Target, an SH3b domain-containing protein from Bacteroidota: MGLFDAFKKKVKVKAEEVNPLHGYLKEANLPIENLQVVDVNGTVTVTGIAQDGESAAKVEELLKARGIVSVTNNISIADLSAMNMKFRVATNSSNLNCRKGPSTNDEIVGKFSKDTIVILVQKYNSSWHKVRSEQIEGFCHTDYLESV
Starting binder, a 93-residue minibinder: NDDEGAGESEGERERRRQRRRQQEQRQDEKIRIFIAFLPLVREAAAQGYNDYDAIVEYLERTPEKSRHRRYFREMSRNAYESYMQRRRRQQQQ

Predicted complex (target, then binder):
């Protein structure tokens, strides 16, 4: 493969709408902006900005289901903190656990008291948001977050 | 190990979930608009437009970006500056 052929591959990759993997991923209707799929030396690399973390992970699952064995997932999860979207901790009287990851099995790294105001940093899925205060940042269960 | 549900009935929890879902539906379009804007910020920065006022100037001089101008109006100067400050801190850590 000479330099001229490598250039042709780059140009072809830049015209993403003809890539069959791109079409395959677009059919899943995932909330990912600027989704791009490239084959770099036998590794499929995906990029984009996902609305939530679960959607970013789903892309890798879909590629593996298609038989792609080497996947580099460079999809970023949108940092929503600039939108200044706030939640009130809406526990009845207890503290809300703030966790390292988006599951009840993930380590608790802190707690928020009732009525604490936190800022949305990232969505993961319908059950888990990454939020922050001045002191701590982590995942909280959305059943106990109320938009303000 | 997890006490955030203490003292709350299932009925109260279900009503809270329903209110949250309604609010999230209204918020999803705003989030989609914000996310569609992020690649534009990167594109403008590549052209040398690195702050809010510079990005406004870039969009005003680039007629094919009219849809992007609408999206940019959803993001305030303070929101943009906070986002960029947070990114700079993350890159330095």
């Amino acid at each position: 493969m000479g330099l001229f052929d490598a250039f042709k591959k780059k140009v072809k990759v830049k015209a993403e709408e003809v890539n069959p993997l791109h079409g395959y991923l677009k059919e899943a209707n995932l909330p990912i902006e600027n989704l791009q799929v490239v084959d770099v030396n036998g590794t499929v690399t995906v990029t984009g900005i996902a609305q939530d973390g679960e959607s970013a992970a789903k892309v890798e699952e879909l590629l593996k289901a298609r038989g792609i064995v080497s996947v580099t997932n460079n999809i970023s999860i949108a940092d929503l903190s600039a939108m200044n979207m706030k939640f009130r901790v809406a526990t009845n009287s207890s503290n809300l656990n703030c966790r390292k990851g988006p599951s009840t099995n993930d380590e608790i790294v802190g707690k928020f008291s009732k009525d604490t105001i936190v800022i949305l940093v990232q969505k993961y899925n319908s059950s888990w948001h990454k939020v922050r205060s001045e002191q701590i940042e982590g995942f909280c269960h959305t059943d106990y977050l109320e938009s303000v | 190990n997890d006490d955030e549900g203490a003292g709350e009935s299932e009925g109260e929890r279900e009503r809270r979930r329903q209110r949250r879902r309604q609010q999230e539906q209204r918020q999803d379009e705003k989030i989609r608009i914000f996310i569609a804007f992020l690649p534009l910020v990167r594109e403008a920065a590549a052209q040398g437009y690195n702050d809010y006022d510079a990005i406004v100037e870039y969009l005003e001089r680039t007629p094919e970006k009219s849809r992007h101008r609408r999206y940019f109006r959803e993001m305030s100067r303070n929101a943009y500056e906070s986002y960029m400050q947070r990114r700079r801190r993350q890159q330095q850590q």

The site on the target ran from the exposed stretch A90–N97, across a polar middle that included K123, H129, T142 and D143, to a greasier patch around I49, L80, A82 and M83. The starting binder met the first region with its N-terminal loop. Its long first helix covered the rest, helped at the far end by A79, Y83 and R86 of helix 4. Structures and verdicts alike were computed, each call on binding coming from a predicted interface score, and nothing was measured. Each mutant was compared with the incumbent, the best design so far.

Here is the call for N1Q, A6V and R19K together: predicted binding was flat, and the incumbent stayed. Binder residues N1 and A6, in the loop, had only grazed the target, at N97 and at N92 and S94. Q1 lost its touch, while V6 kept the same light one. On helix 1, R19 gave up a slight contact with E146 on becoming lysine. Little was at stake at any of the three positions, which probably explains the result.

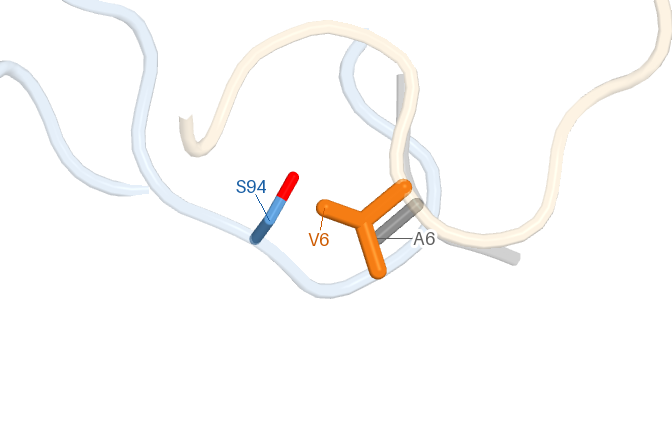
A6V, with the old side chain in gray, the new one in orange and target residue S94 in blue. Here and below, any dashes link polar atoms that lie close in one sampled model; the description keeps to bonds found in a majority of the models.

The modeled complex suggested that E12D and R13K, versus the incumbent, did not change predicted binding appreciably, so neither was kept. Both residues sit early in helix 1. The shorter D12 lost a faint touch on target N92, whereas K13 settled against Y144 and hydrogen-bonded to it. Elsewhere, D28 lost its salt bridge with K123, which may have offset the gain at K13.

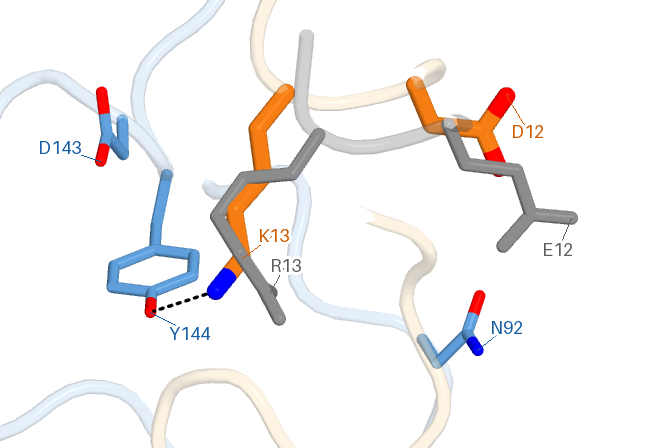
R13K and E12D, near target residues N92, D143 and Y144.

Next came the E24T, F34Y mutant, whose predicted binding was on par with that of the incumbent, which remained in place. Both positions are on helix 1. E24 had lightly touched K123 and H129, and T24 kept only the K123 side. F34 lay on the target's L80, A82 and M83; Y34 held L80 and M83 but not A82. Tyrosine is still a large aromatic, which probably preserved most of that contact.

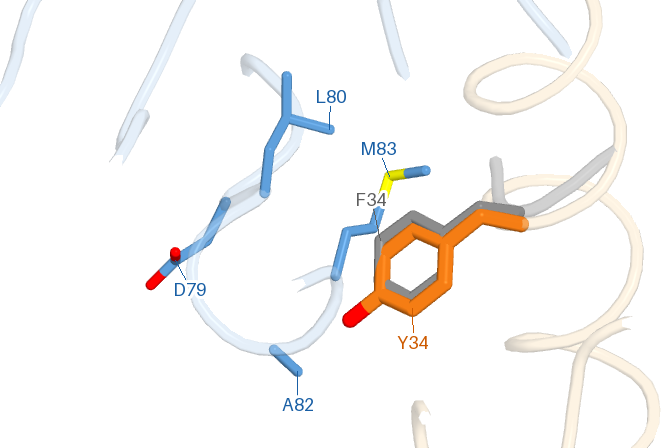
F34Y, beside target residues D79, L80, A82 and M83.

Here is the call for R20Y with D28E: predicted binding was about level, and the incumbent stood. In mid-helix 1, R20 had bonded to the backbone of T142 and paired with D143. Y20 instead lay against F87 and H129, with a hydrogen bond to H129. E28 lost the salt bridge D28 had made with K123, but neighboring E24 picked one up. One set of contacts seems to have replaced another of similar worth.

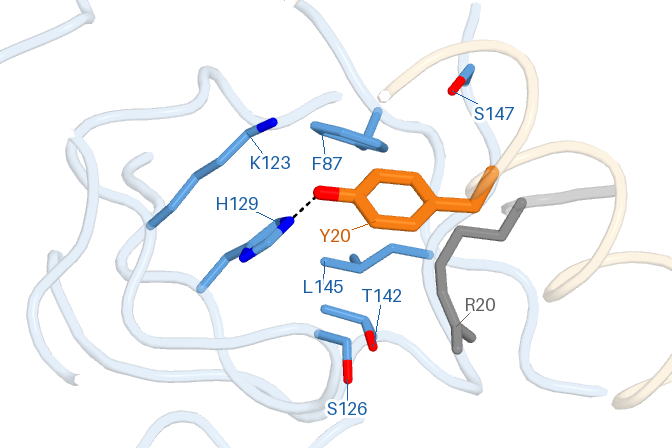
R20Y, among target residues F87, K123, S126, H129, T142, L145 and S147.

The modeled complex suggested that N1D, D2L and A6D, versus the incumbent, tightened predicted binding, and all three loop replacements were carried forward. N1 had merely brushed N97; D1 hydrogen-bonded to N97 and formed a salt bridge with R99. D2 had no lasting contact, but L2 lay against S94, L96 and Y144. D6 replaced light touches by A6 with hydrogen bonds along N92, S93 and S94. The likely reason is that acids suited this polar, partly basic edge, though the three effects cannot be separated.

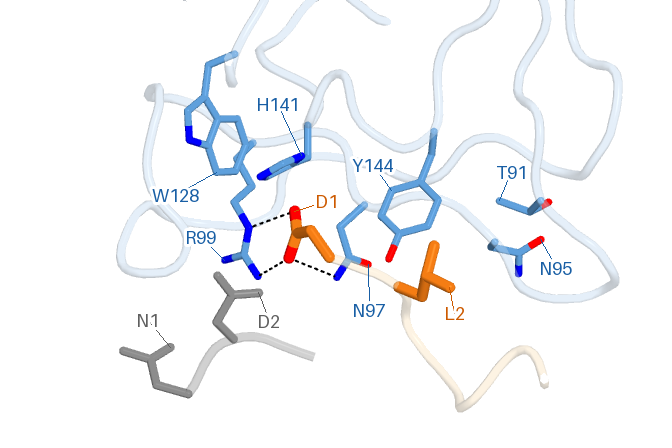
N1D and D2L, with the old binder laid onto the new pose, near target residues T91, N95, N97, R99, W128, H141 and Y144.

The E12P, R16V, R20E mutant was assessed next, and its predicted binding was weaker than that of the incumbent, which was retained. All three changes fell on helix 1. E12 had only grazed N92, but R16 lay along A90 and E146 and bonded to the backbone of D143, while R20 held T142. The mutant's placement was too uncertain to read its new contacts. Proline inside a helix may have contributed, but the model cannot settle it.

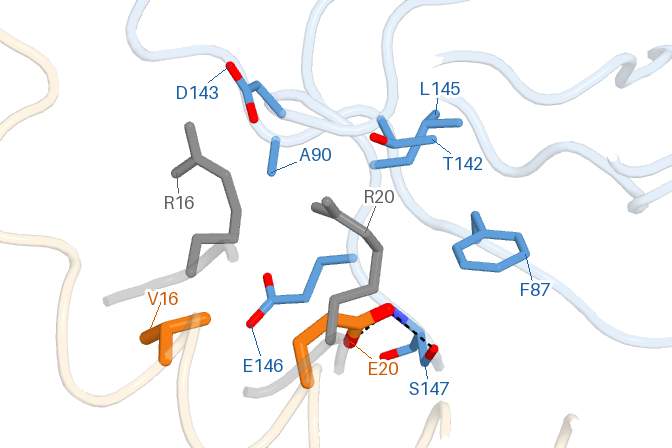
R20E and R16V, around target residues F87, A90, T142, D143, L145, E146 and S147.

Here is the call for P39V and N78Q: predicted binding was up by a large margin, and both became part of the incumbent. P39, near the end of helix 1, had no lasting contact in that design; V39 nestled against the target's N34 and I49. Nearby R42 also gained contact with I49 and a hydrogen bond to S76. Residue 78, on helix 4, touched nothing before or after. A nonpolar side chain meeting I49 is a plausible source of the gain, but N78Q was never tested alone.

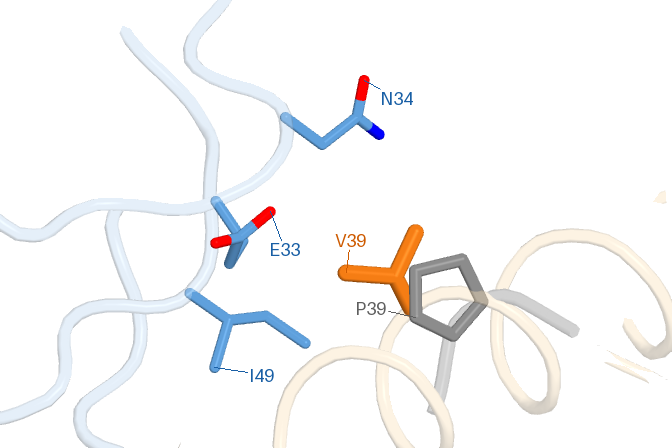
P39V, near target residues E33, N34 and I49.

The modeled complex suggested that L2D and D6A, versus the incumbent, loosened predicted binding, so the loop kept L2 and D6. D2 gave up S94, L96 and Y144 for faint touches on N97 and K111. A6 lost the hydrogen bonds D6 had made along N92–S94 and merely brushed N92. E4 regained L96, but that evidently did not compensate. Alanine's inability to hydrogen-bond through its side chain probably mattered.

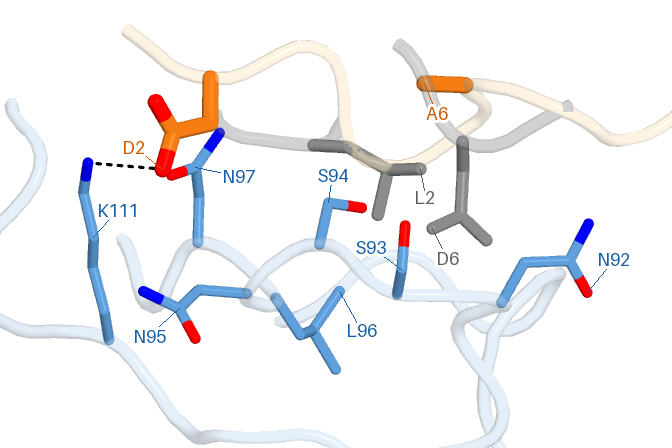
D6A and L2D, near target residues N92, S93, S94, N95, L96, N97 and K111.

Then came the D1V, Q23L, Y83K mutant, whose predicted binding was weaker than that of the incumbent, which was kept. V1 preserved backbone bonding to N97 and reached H141 and Y144, but lost the salt bridge with R99. L23, on helix 1, still lay on S147, as Q23 had. On helix 4, K83 lost Y83's contact with D79, and neighboring R86 let go of D79 and S81. Losing the negative charge opposite R99 may be part of the cost.

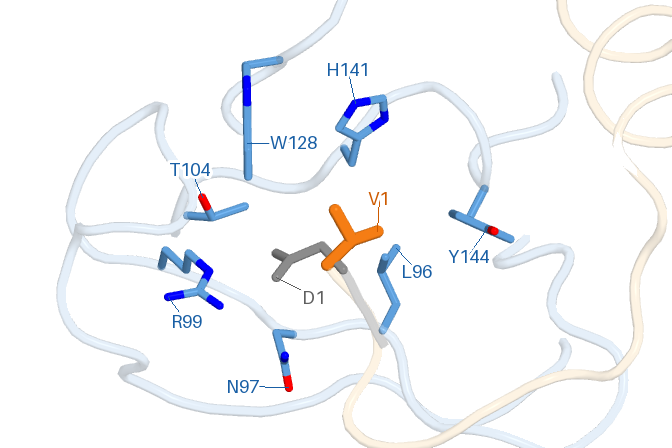
D1V, near target residues L96, N97, R99, T104, W128, H141 and Y144.

Here is the call for R16I, L38F and R86P: predicted binding was far down, and the incumbent held. I16 lost R16's contacts with A90 and E146 and its bond to the D143 backbone. F38, farther along helix 1, lost L38's contact with A78. On helix 4, P86 could not replace R86's salt bridges with D79 and E137. Removing two positive charges from an acidic neighborhood probably hurt, but the three changes were not separated.

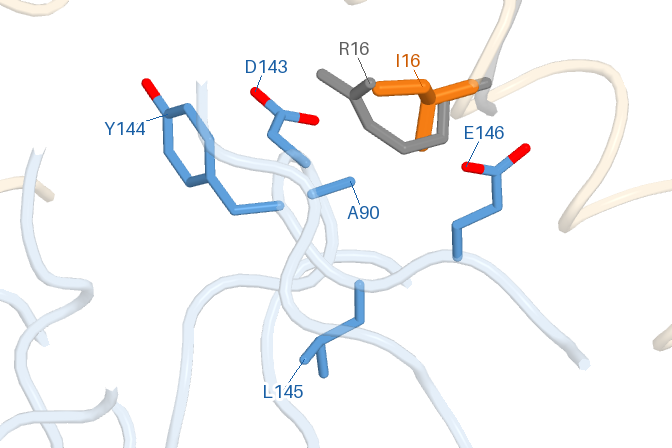
R16I, near target residues A90, D143, Y144, L145 and E146.

The modeled complex suggested that D1N with V39P, versus the incumbent, greatly loosened predicted binding, and neither was adopted. N1 made no lasting contact, where D1 had bonded to N97 and paired with R99. D3 shifted over to those two residues, abandoning N95. At the other end of the site, P39 only grazed N34 and lost I49. The loss of charge at position 1 may have contributed, but the pair offers no way to divide the blame.

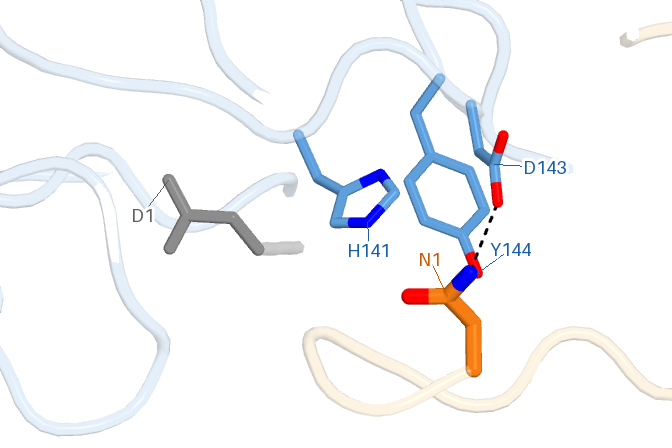
D1N, with the old binder laid onto the new pose, near target residues H141, D143 and Y144.

In the E24R, R32Q mutant, predicted binding was weaker than that of the incumbent, which stayed. On helix 1, E24 had lightly touched K123 and H129; R24 touched only S126. Residue 32 grazed Q51 either way. D28 did form a salt bridge with K123, but D6, R13 and R16 each lost a contact. An arginine near K123 places like charges close together, a probable drawback.

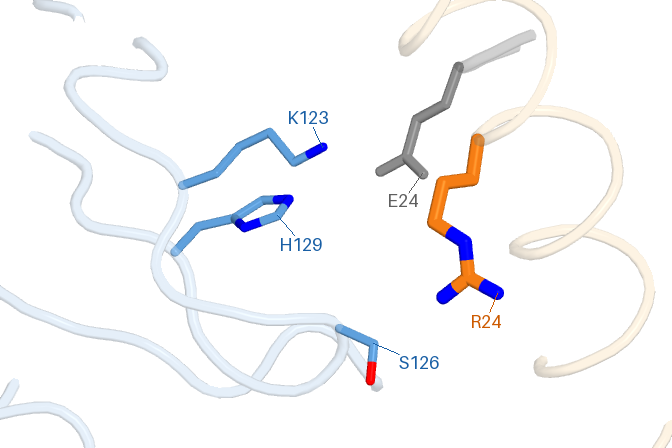
E24R, near target residues K123, S126 and H129.

Here is the call for L2R and R86K: predicted binding was far down, and the incumbent was unchanged. R2 traded L2's contacts with S94, L96 and Y144 for a slight touch on N97, and neighboring D1 lost its salt bridge with R99. K86 kept the salt bridge with D79 but not the one with E137, nor the hydrogen bond to S81. The swap of a nonpolar side chain for a charged one at position 2 probably contributed.

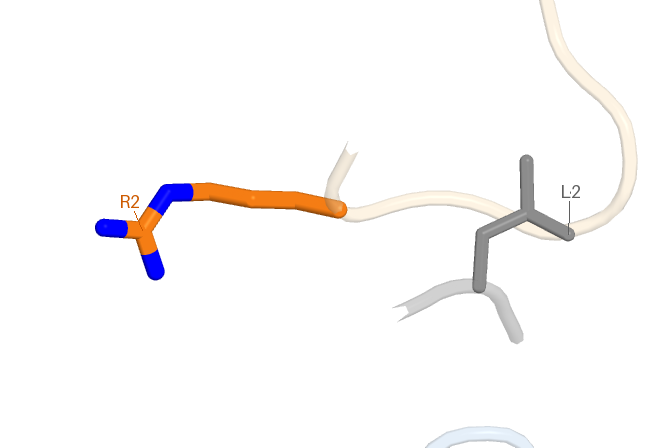
L2R, with the old binder laid onto the new pose; no target residue is close enough to be drawn.

The modeled complex suggested that A36I and I55V, versus the incumbent, tightened predicted binding, and both were carried forward. A36, on the far half of helix 1, had no lasting contact, whereas I36 lay against target E33. Residue 55, on helix 2, touched nothing in either form. The larger side chain at 36 probably helped by reaching the target, although I55V's share is unknown.

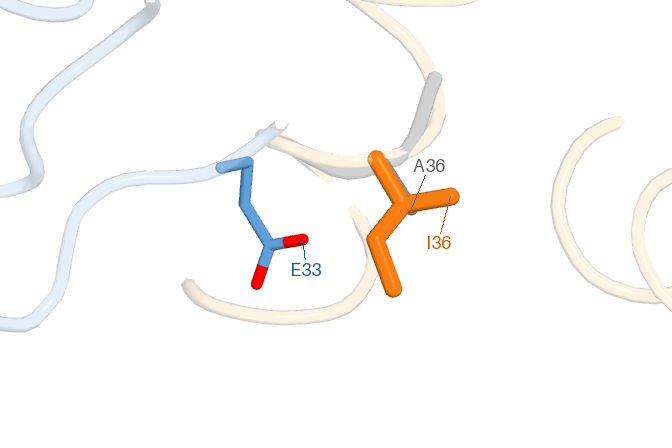
A36I, beside target residue E33.

Next was the E24Q, Y71F mutant, with predicted binding weaker than that of the incumbent, which was retained. E24 had hydrogen-bonded to H129; Q24 only brushed it. Position 71, on helix 3, made no lasting contact before or after. Q27 and D28 gained bonds to S147 and K123, while R13, R16 and R20 each lost a contact. Removing a negative charge near K123 and H129 is a possible cause.

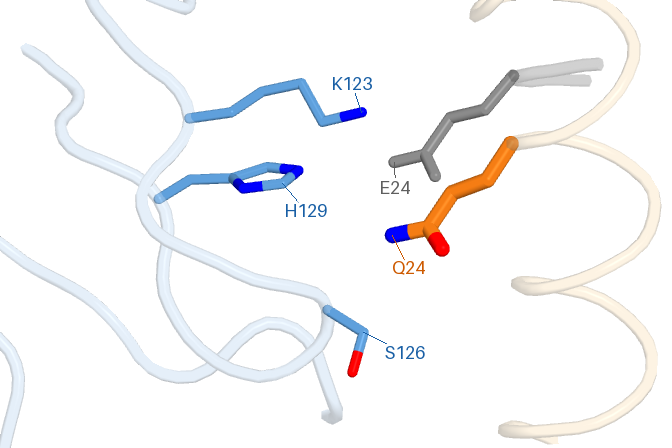
E24Q, near target residues K123, S126 and H129.

Here is the call for R20L, F34Y and S66R: predicted binding was far down, so the incumbent stood. L20 lay on D143, L145 and E146, but lost R20's hydrogen bonds to T142 and to the backbone of S126. Y34 again lost A82 while keeping L80 and M83. R66, on helix 3, made no lasting contact, as with S66. Leucine cannot hydrogen-bond through its side chain, a likely part of the loss.

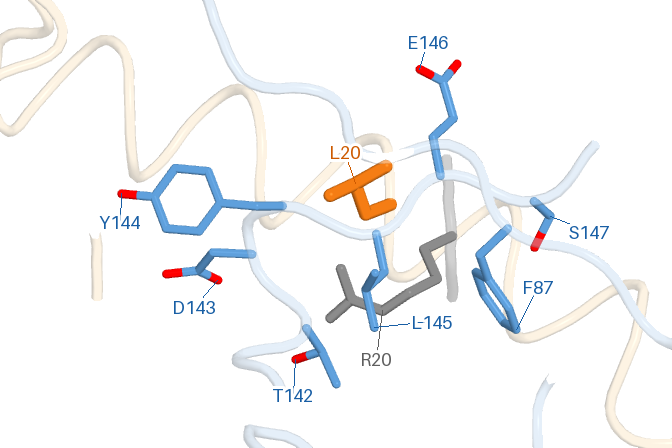
R20L, among target residues F87, T142, D143, Y144, L145, E146 and S147.

The modeled complex suggested that R16E and E64D, versus the incumbent, loosened predicted binding, and R16 and E64 remained. E16 only skimmed D143, losing A90, E146 and the bond to the D143 backbone. Residue 64, in a loop, had no lasting contact in either form. New salt bridges from R20 to D143 and D28 to K123 did not rescue the score. An acid facing D143 and E146 was probably repelled.

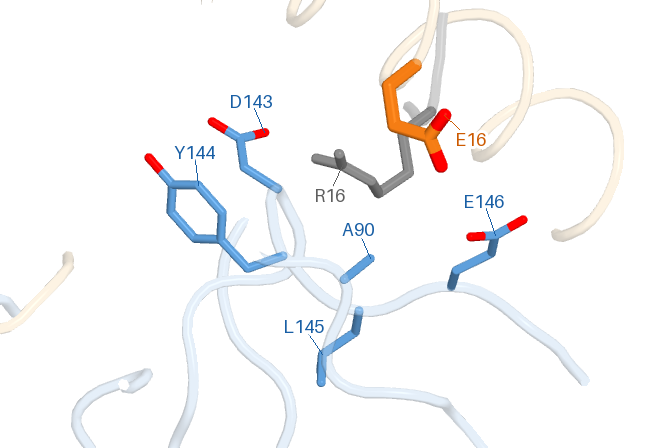
R16E, near target residues A90, D143, Y144, L145 and E146.

Then the G5E, E24Q, F34Y mutant was assessed, and its predicted binding was weaker than that of the incumbent, which was kept. E5 preserved the loop's backbone hydrogen bond to S94. Q24 lost E24's bond to H129 and merely touched K123, while Y34 once more lost A82. R20 also lost F87, and L38 lost A78. The lost hydrogen bond at 24 may matter, but the contacts do not single out a cause.

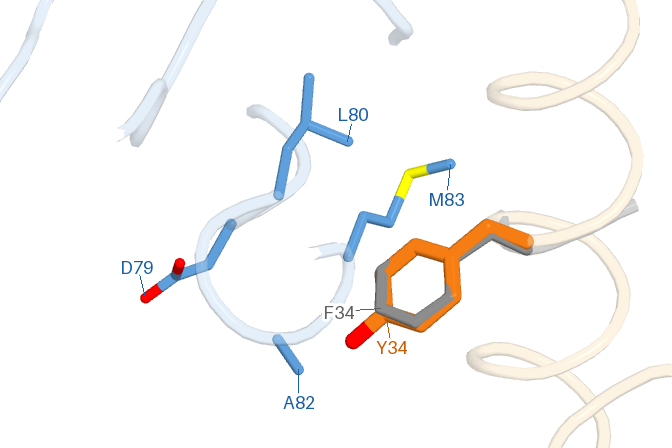
F34Y, beside target residues D79, L80, A82 and M83.

The best design overall was therefore the starting binder with N1D, D2L, A6D, P39V, A36I, I55V and N78Q, predicted to bind far better than the start: DLDEGDGESEGERERRRQRRRQQEQRQDEKIRIFIIFLVLVREAAAQGYNDYDAVVEYLERTPEKSRHRRYFREMSRQAYESYMQRRRRQQQQ

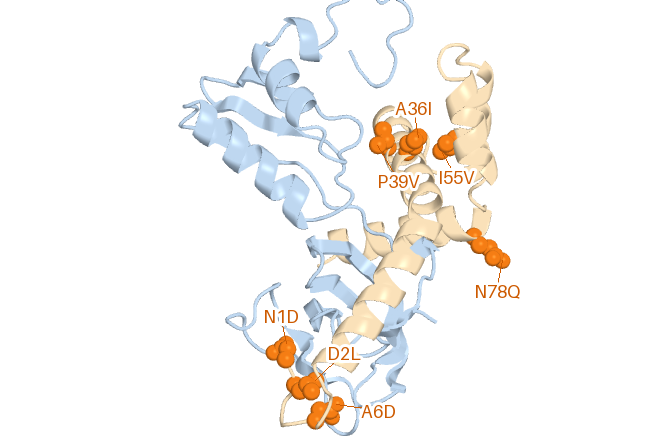
The whole final complex, with the target in pale blue, the binder in pale orange and the side chains that differ from the start as orange spheres.

For this target, the predictions favor a binder whose N-terminal loop carries acids at positions 1 and 6, to meet N97 and R99 and the N92–S94 stretch, with a nonpolar leucine between them at 2. Along helix 1 they favor arginine at 16 and, in the improved designs, at 20, beside T142, D143 and E146, and glutamate at 24, near K123 and H129. Tyrosine at 20 and threonine at 24 cost little in the starting design, so those preferences may depend on context. Farther along, they favor nonpolar side chains at 36 and 39, against E33, N34 and I49, and arginine at 86 on helix 4, near D79 and E137. Phenylalanine at 34 is the safer choice over L80, A82 and M83, though tyrosine was never tested alone.

What to avoid, on the same evidence, is an acid at 16, a positive charge at 24, a charged residue at 2 and the loss of the acids at 1 and 6. Nearly all these changes were made in combination, so each lesson is a lead to test singly, not a settled rule.